# Substitutions in a nanobody against oyster Tenascin-R-like

The target was Tenascin-R-like, from Ostreidae.

Target sequence: MSCGGDNVLDPSVSQSVSQPVSQPVSLDNIRLLVMNGYTILRVELEDGSESAYAEYSSFSIADENDKYRIHVSGYAGTAGDSISITSRYNNNDAQFSTFDHDNDASSTTNNAATWRGAWWYRDGHTSNLNGEYGNNNHGQGINWYTFKGYTCSLSGARMMLRMP

Starting nanobody, numbered sequentially along the chain: QVQLVESGGGLVQPGGSLRLSCAASGFTFRIRLSNWYRQVPGQGLEWVTSIDSDDFILYADSVKGRFTVSRDNPKSTVSLQMNSLKPEDTGVYYCMALLKDDSSKRHWGQGTQVTVSS

Folding the sequences together gives this model.
Amino acid sequence: MSCGGDNVLDPSVSQSVSQPVSQPVSLDNIRLLVMNGYTILRVELEDGSESAYAEYSSFSIADENDKYRIHVSGYAGTAGDSISITSRYNNNDAQFSTFDHDNDASSTTNNAATWRGAWWYRDGHTSNLNGEYGNNNHGQGINWYTFKGYTCSLSGARMMLRMP
Amino acid sequence: QVQLVESGGGLVQPGGSLRLSCAASGFTFRIRLSNWYRQVPGQGLEWVTSIDSDDFILYADSVKGRFTVSRDNPKSTVSLQMNSLKPEDTGVYYCMALLKDDSSKRHWGQGTQVTVSS
């Protein structure tokens, strides 16, 4: 069985980094939640009958003036840490990019266009939760590197915030 | 079917070293991703490191600079060299593999005990 293929029942699953899959919300709404004390980030991932999670005890994003730059720390969970790890491809401390607003750290690559998503790209990625549903090409799907690698587009992903 | 067996655990003093091995049936080109996890007594499963078929590697911050993961394709093994061990590294270490031909299911080994104690 290939990743992402067994559970496709027709609906597109495209997830905003700011909301659960079924309830997308803008980055401004996430900023407001953080300012009101919702600073624990939980990421829940599904692929068929398998699931995993990552939880970060400290989460924030900047406002529009700094292009919603993400900060996470305090990882725990079963999915592995695919945001806050020090590496050249990490998403932590990066500004948010879309295909038409390239805020990544690459002078030669529009990462949002390359990875078919909208996310906190620096140069490459280790997570791509707004990637293209059902796309198992390297890095273009809904990916969480430490869970299922770059060639398995996940069947579900949710980002949730809560108060300490 | 892929069978994963961990080995190399044991008792070691703080500052010591151990080398864990995860032996997989079949060829290593069949492994898309391999992870090491550890189960610390009284806590949940903790991710330690990942290595994929292109040798892209990530480490948990708590082990970076002390642990080195590697893959040996001819021997169908993944290894974890653990240096400068600390009491907080104590736990059962599990390897996990995601196969190229069936990336929908993660395969797990049975675990090997590592105890760091003076």
């Amino acid at each position: 069985m290939s990743c992402g293929g067994d559970n496709v029942l027709d609906p597109s699953v495209s997830q905003s980094v700011s909301q659960p899959v079924s309830q997308p919300v803008s980055l401004d709404n996430i900023r407001l939640l953080v300012m009101n004390g919702y600073t624990i980030l939980r990421v829940e991932l599904e692929d068929g009958s398998e699931s995993a999670y990552a939880e970060y005890s400290s989460f924030s994003i900047a406002d529009e003036n700094d292009k919603y730059r993400i900060h996470v720390s305090g990882y725990a969970g079963t999915a592995g840490d695919s945001i806050s790890i020090t590496s050249r491809y990490n998403n932590n401390d990066a500004q948010f990019s879309t295909f038409d607003h390239d805020n990544d750290a690459s002078s030669t690559t529009n990462n949002a266009a390359t990875w078919r998503g909208a996310w906190w790209y620096r140069d490459g990625h280790t997570s791509n939760l707004n990637g293209e549903y059902g796309n198992n090409n390297h890095g273009q799907g809904i990916n969480w590197y430490t869970f299922k690698g770059y060639t398995c587009s996940l069947s579900g992903a949710r980002m949730m915030l809560r108060m300490p | 079917q892929v069978q994963l067996v961990e080995s190399g655990g044991g008792l070691v003093q703080p500052g010591g070293s151990l080398r864990l091995s995860c032996a997989a049936s079949g060829f290593t080109f069949r492994i898309r991703l391999s992870n090491w996890y550890r189960q610390v007594p009284g806590q949940g499963l903790e991710w330690v490191t990942s290595i994929d078929s292109d040798d892209f590697i990530l480490y948990a911050d708590s082990v970076k600079g002390r642990f080195t993961v590697s893959r040996d394709n001819p021997k169908s093994t993944v290894s974890l060299q653990m240096n400068s061990l600390k009491p907080e590294d104590t736990g059962v270490y599990y390897c996990m593999a995601l196969l190229k031909d069936d990336s929908s299911k993660r395969h797990w080994g049975q675990g090997t005990q590592v105890t760091v104690s003076s």

All structures and binding outcomes here were predicted by computer rather than measured.

## Arg106Tyr

With Arg106Tyr, the target was predicted to be held about as tightly as by the starting design, so arginine stayed. In CDR3, Arg106 lay against the target's Glu50, Phe147 and Lys148, making a salt bridge and a backbone hydrogen bond to Glu50. Tyrosine gave up the salt bridge and the packing on Glu50, kept the rest, and added a hydrogen bond to the backbone of Phe147. The positive charge seemed replaceable.

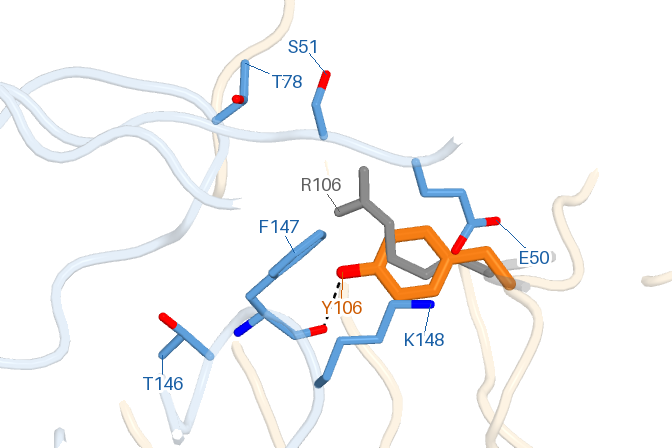
Arg106Tyr, with the old side chain in gray, the new one in orange, and target residues including Glu50, Phe147 and Lys148 in blue. Dashes in these pictures mark polar contacts in a single prediction; the text follows the consensus of the predictions, so the two can differ.

## Leu33Tyr

The Leu33Tyr variant was expected to bind far less tightly than the starting design and was dropped. Leu33, in CDR1, rested on the target's Tyr145 and Lys148. The variant could not be placed reliably on the target, so it remained an inference that this spot disfavored a long side chain with a polar tip.

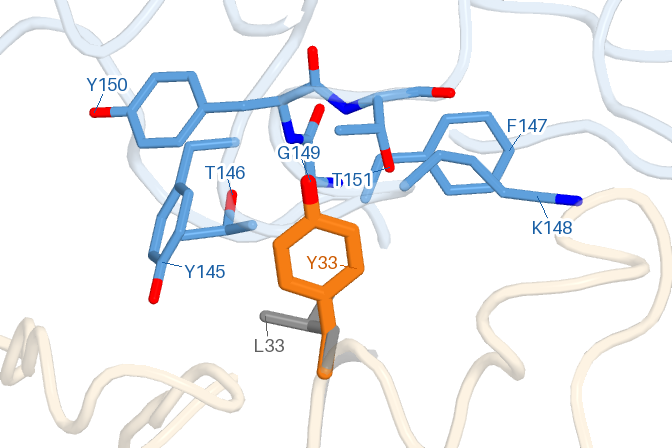
Leu33Tyr laid onto the earlier design's pose, with target residues Tyr145 through Thr151.

## Tyr59Gln

The binding prediction for Tyr59Gln was a gain, and the variant became the best design so far. Tyr59, in CDR2, only grazed the target's Ile85, and the smaller, more polar glutamine did the same. The contacts did not explain the improvement.

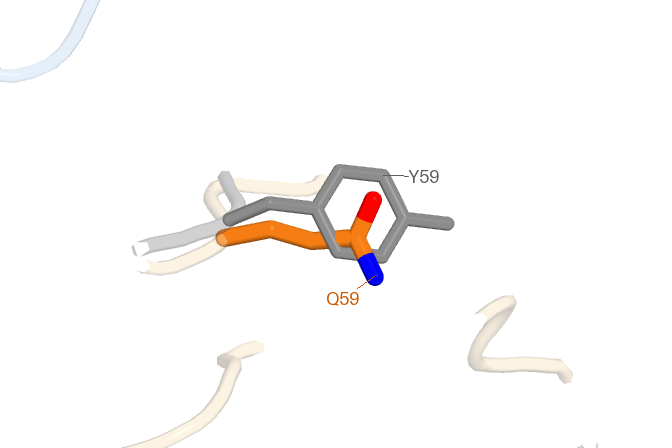
Tyr59Gln, with no target residue near enough to be drawn.

## Phe56Gln

With Phe56Gln on the binder, computed affinity fell far below that of the best design so far, and phenylalanine was kept. This CDR2 residue packed against the target's Tyr89, Thr126, Tyr145 and Tyr150, while its backbone hydrogen-bonded to Tyr145. No trustworthy pose emerged for the variant. A flexible amide was probably a poor replacement for a flat, hydrophobic ring among tyrosines.

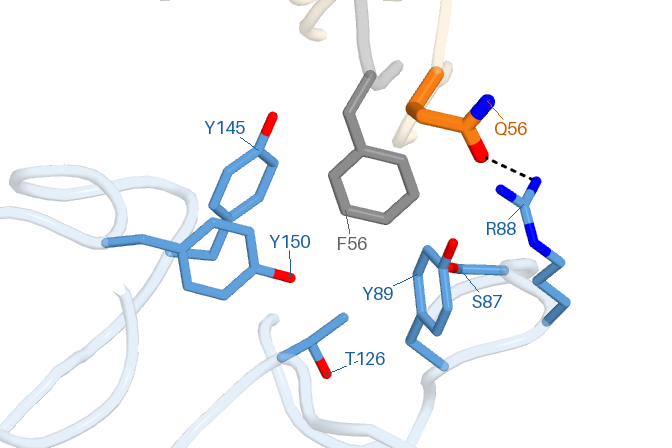
Phe56Gln, with target residues including Tyr89, Thr126, Tyr145 and Tyr150.

## Leu33Gly

When Leu33Gly was introduced, predicted binding weakened sharply, and the substitution was discarded. Glycine removed the side chain that had covered the target's Tyr145 and Lys148, and the binder's placement became uncertain. Lost hydrophobic packing was a likely cause, perhaps compounded by a looser CDR1 backbone.

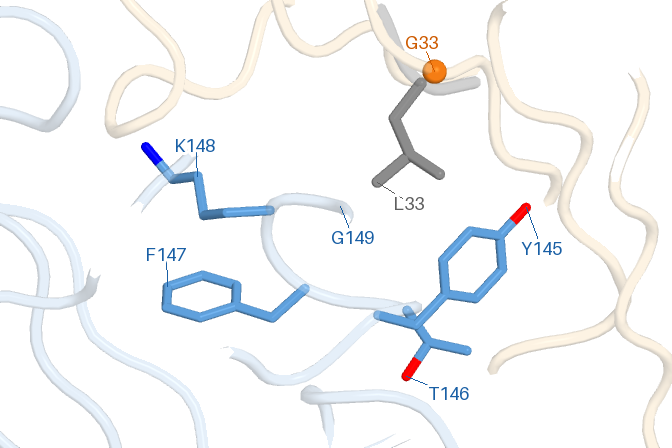
Leu33Gly superimposed on the earlier design's pose, with target residues Tyr145 through Gly149.

## Arg106Lys

Modelled with the target, Arg106Lys appeared to be a much weaker binder and was not retained. Lysine preserved the charge that had paired with the target's Glu50, yet gave no dependable pose. Since neutral tyrosine had been tolerated, shape may have mattered more than charge. Arginine and tyrosine could both offer a flat group to the target's Phe147 and Lys148, whereas lysine could not.

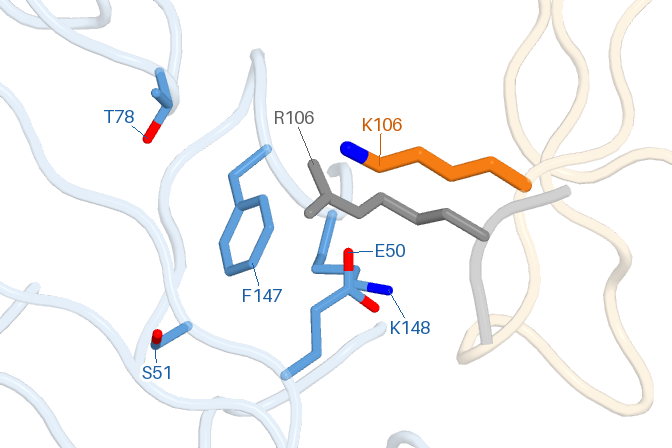
Arg106Lys, with target residues including Glu50, Phe147 and Lys148.

## Asp54Ser

With Asp54Ser, the target was predicted to be held more tightly, and the substitution joined Tyr59Gln in the best design so far. Asp54, in CDR2, just brushed the target's His138, and serine made no lasting contact with the target. Removing a charge at the rim or altering the loop's conformation might have helped, but no new interaction accounted for the gain.

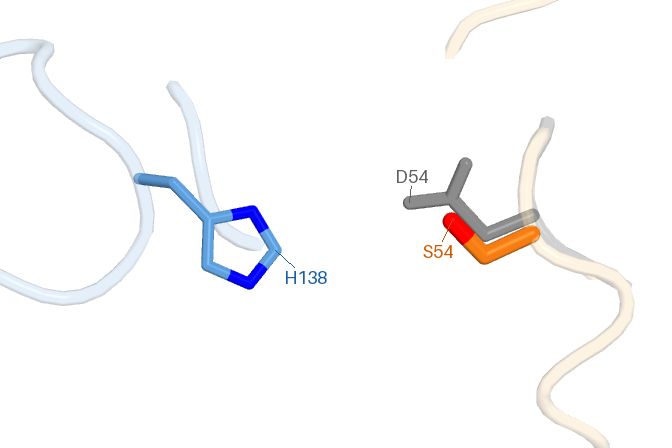
Asp54Ser, with the target's His138.

## Leu33Ile

The Leu33Ile variant was expected to bind much less tightly than the best design so far, so leucine remained. No reliable pose showed what became of the packing on the target's Tyr145 and Lys148. Isoleucine matched leucine in size and hydrophobicity but branched closer to the backbone, suggesting a position sensitive to shape.

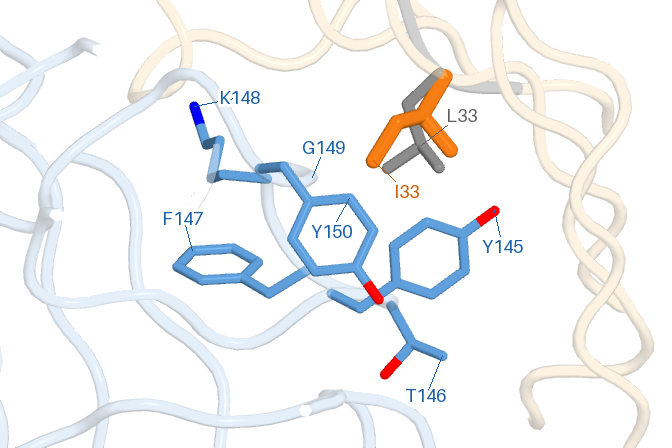
Leu33Ile laid onto the earlier design's pose, with target residues Tyr145 through Tyr150.

## Leu98Ala

The binding prediction for Leu98Ala was essentially no change, and it was not carried forward. Leu98, in CDR3, leaned on the target's Lys148, whereas alanine had no persistent partner. Elsewhere, the binder's Leu33 gained packing on the target's Thr146 and Phe147, and the binder's Ser103 hydrogen-bonded to the backbone of the target's Ser2. These additions may have offset the loss.

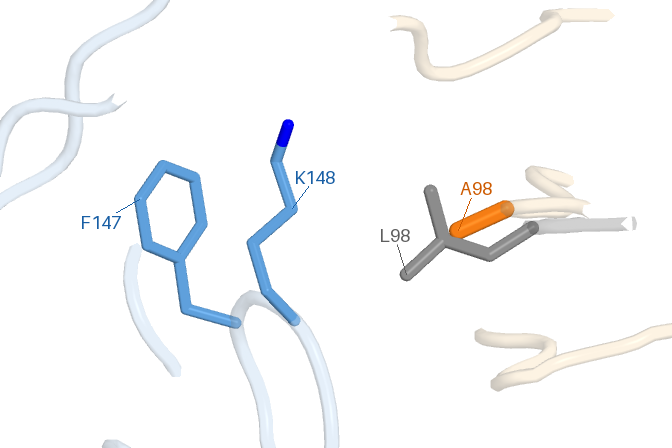
Leu98Ala, with the target's Phe147 and Lys148.

## Ser104Gly

With Ser104Gly on the binder, computed affinity increased, making this the best design so far. Ser104, in CDR3, had hydrogen-bonded to the target's Ser2 and Asp47 and packed against its Cys152. Glycine shed those contacts but kept the backbone hydrogen bond to the target's Lys148, while the binder's Arg32 gained one to the backbone of the target's Thr151. Glycine's conformational freedom possibly let the binder settle more favorably.

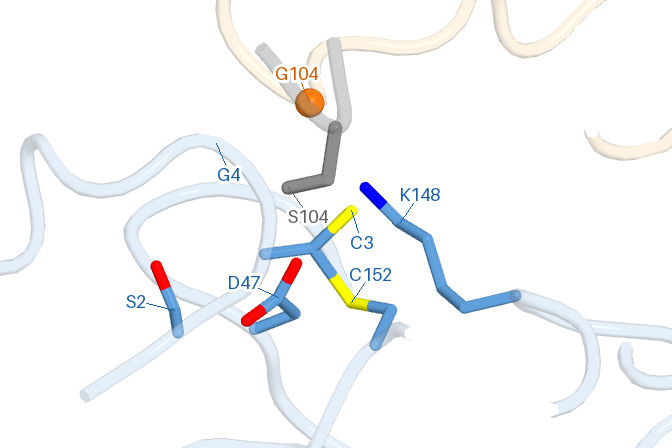
Ser104Gly, with target residues including Ser2, Asp47, Lys148 and Cys152.

## Leu98Val

When Leu98Val was introduced, predicted binding stayed about the same, and leucine was kept. The shorter valine only skimmed the target's Lys148, against which leucine had packed. As with alanine, loosening this contact seemed to cost little.

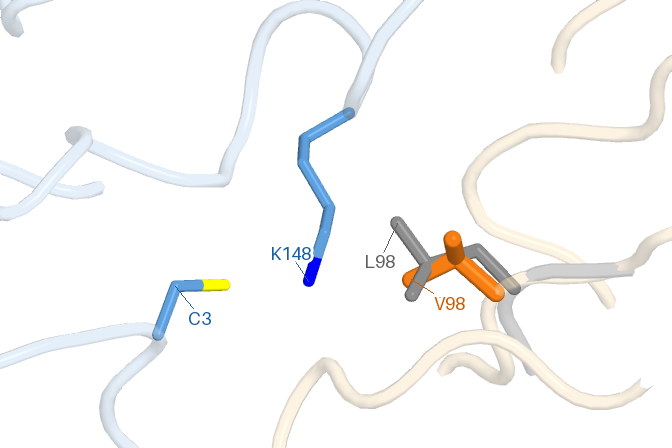
Leu98Val, with the target's Cys3 and Lys148.

## Leu33Phe

Modelled in the complex, Leu33Phe seemed about equal as a binder to the best design so far and was not adopted. Leucine by now touched the target's Tyr145, Lys148 and Gly149; phenylalanine kept these and also reached Thr146 and Phe147. There was apparently room for a ring, which pointed to the hydroxyl as tyrosine's problem, although tyrosine had been tried in an earlier design.

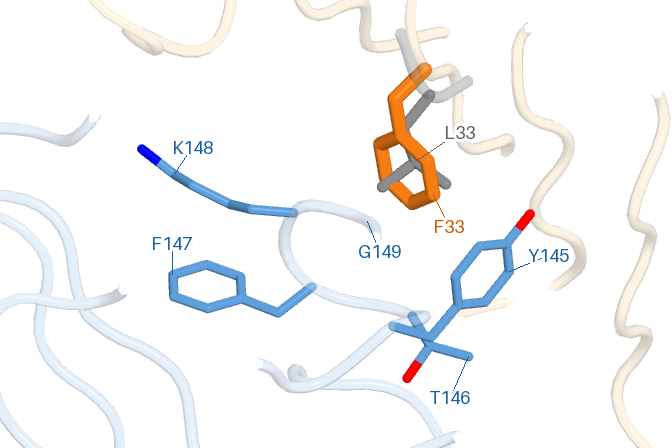
Leu33Phe, with target residues Tyr145 through Gly149.

## Lys105Arg

With Lys105Arg, the target was predicted to be held about equally tightly, so lysine stayed. Either side chain at this CDR3 position made only glancing contact with the target's Glu50 and Lys148. Arginine conserved the charge and found no new partner.

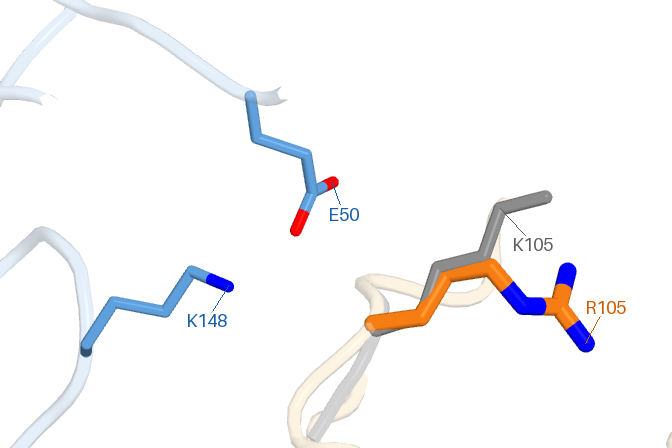
Lys105Arg, with the target's Glu50 and Lys148.

## Leu98Ile

The Leu98Ile variant was expected to bind about as well as the best design so far and was set aside. Isoleucine preserved the packing against the target's Lys148. The binder's Arg32 lost its hydrogen bonds to the side chain and backbone of the target's Thr151, suggesting that these were dispensable and unlikely to explain the gain from Ser104Gly by themselves.

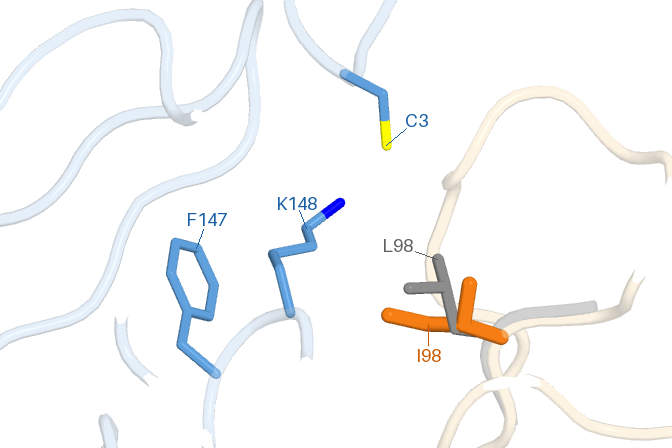
Leu98Ile, with the target's Cys3, Phe147 and Lys148.

## Lys105Ala

The binding prediction for Lys105Ala was no appreciable change, and the best design so far stood. Like lysine, alanine lay at the fringe of the target's Glu50 and Lys148, and it also brushed Ser2. Neither length nor charge appeared important here.

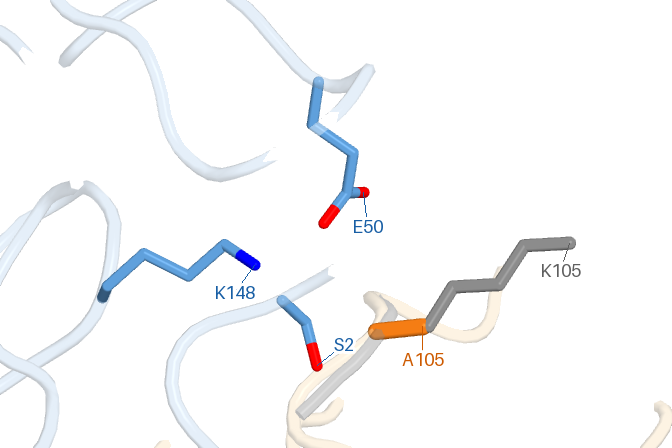
Lys105Ala, with the target's Ser2, Glu50 and Lys148.

## Asp52Asn

With Asp52Asn on the binder, computed affinity dropped steeply, and aspartate was retained. Asp52, in CDR2, sat against the target's Tyr145 and made a backbone hydrogen bond to it. Asparagine could in principle have done both, yet the variant had no convincing pose. The contacts left this unexplained, though the carboxylate may have helped organize the loop.

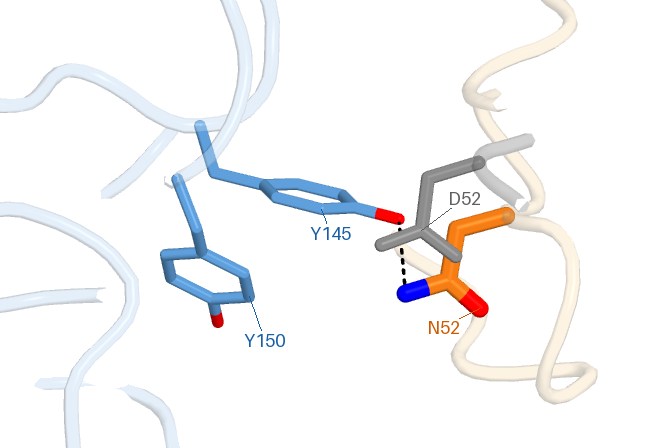
Asp52Asn, with the target's Tyr145 and Tyr150.

## Leu58Arg

When Leu58Arg was introduced, predicted binding weakened greatly, and the variant was rejected. Leu58, in CDR2, nestled among the target's Ile85, Thr126, Tyr145 and Thr146. With arginine, the complex could not be modelled with confidence. A long, charged side chain was probably hard to bury in a patch where none of these neighbors offered a countercharge.

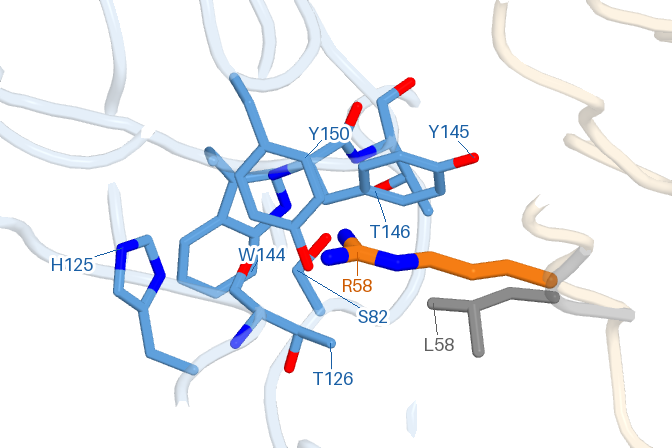
Leu58Arg superimposed on the earlier design's pose, with target residues including Thr126, Tyr145 and Thr146.

## Asp54Ser/Tyr59Gln/Ser104Gly

The best design overall carried Asp54Ser/Tyr59Gln/Ser104Gly. It was predicted to bind far better than the starting nanobody, and its interface was modelled with confidence.

Final sequence: QVQLVESGGGLVQPGGSLRLSCAASGFTFRIRLSNWYRQVPGQGLEWVTSIDSSDFILQADSVKGRFTVSRDNPKSTVSLQMNSLKPEDTGVYYCMALLKDDSGKRHWGQGTQVTVSS

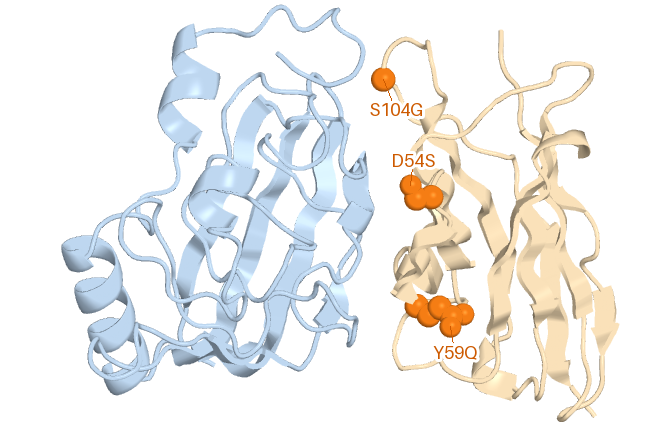
The whole final complex, with the target in pale blue, the binder in pale orange, and Asp54Ser, Tyr59Gln and Ser104Gly as orange spheres.

## What the predictions favored

The predictions favored a binder that preserved its packing around the target's helical Tyr145 to Lys148 segment. On the binder, that meant an aromatic ring at 56 rather than glutamine, leucine at 58 rather than arginine, and aspartate at 52 rather than its amide. Position 33 suited leucine or phenylalanine, both nonpolar and unbranched at the beta carbon, and disfavored glycine, isoleucine and tyrosine. Position 106 accepted the flat groups of arginine or tyrosine, but not lysine. The binder's Asn35, Trp47 and Ser50 also met this segment, although they were never varied.

Binder positions 98 and 105 tolerated every substitution tried, without benefit. The predicted gains came from smaller residues: serine at 54 and glutamine at 59, both at the margin of the interface, and glycine at 104, which kept its backbone hydrogen bond to the target's Lys148. Overall, the models favored trimming these positions while leaving the central contacts intact, since even conservative substitutions there could cost much of the predicted binding.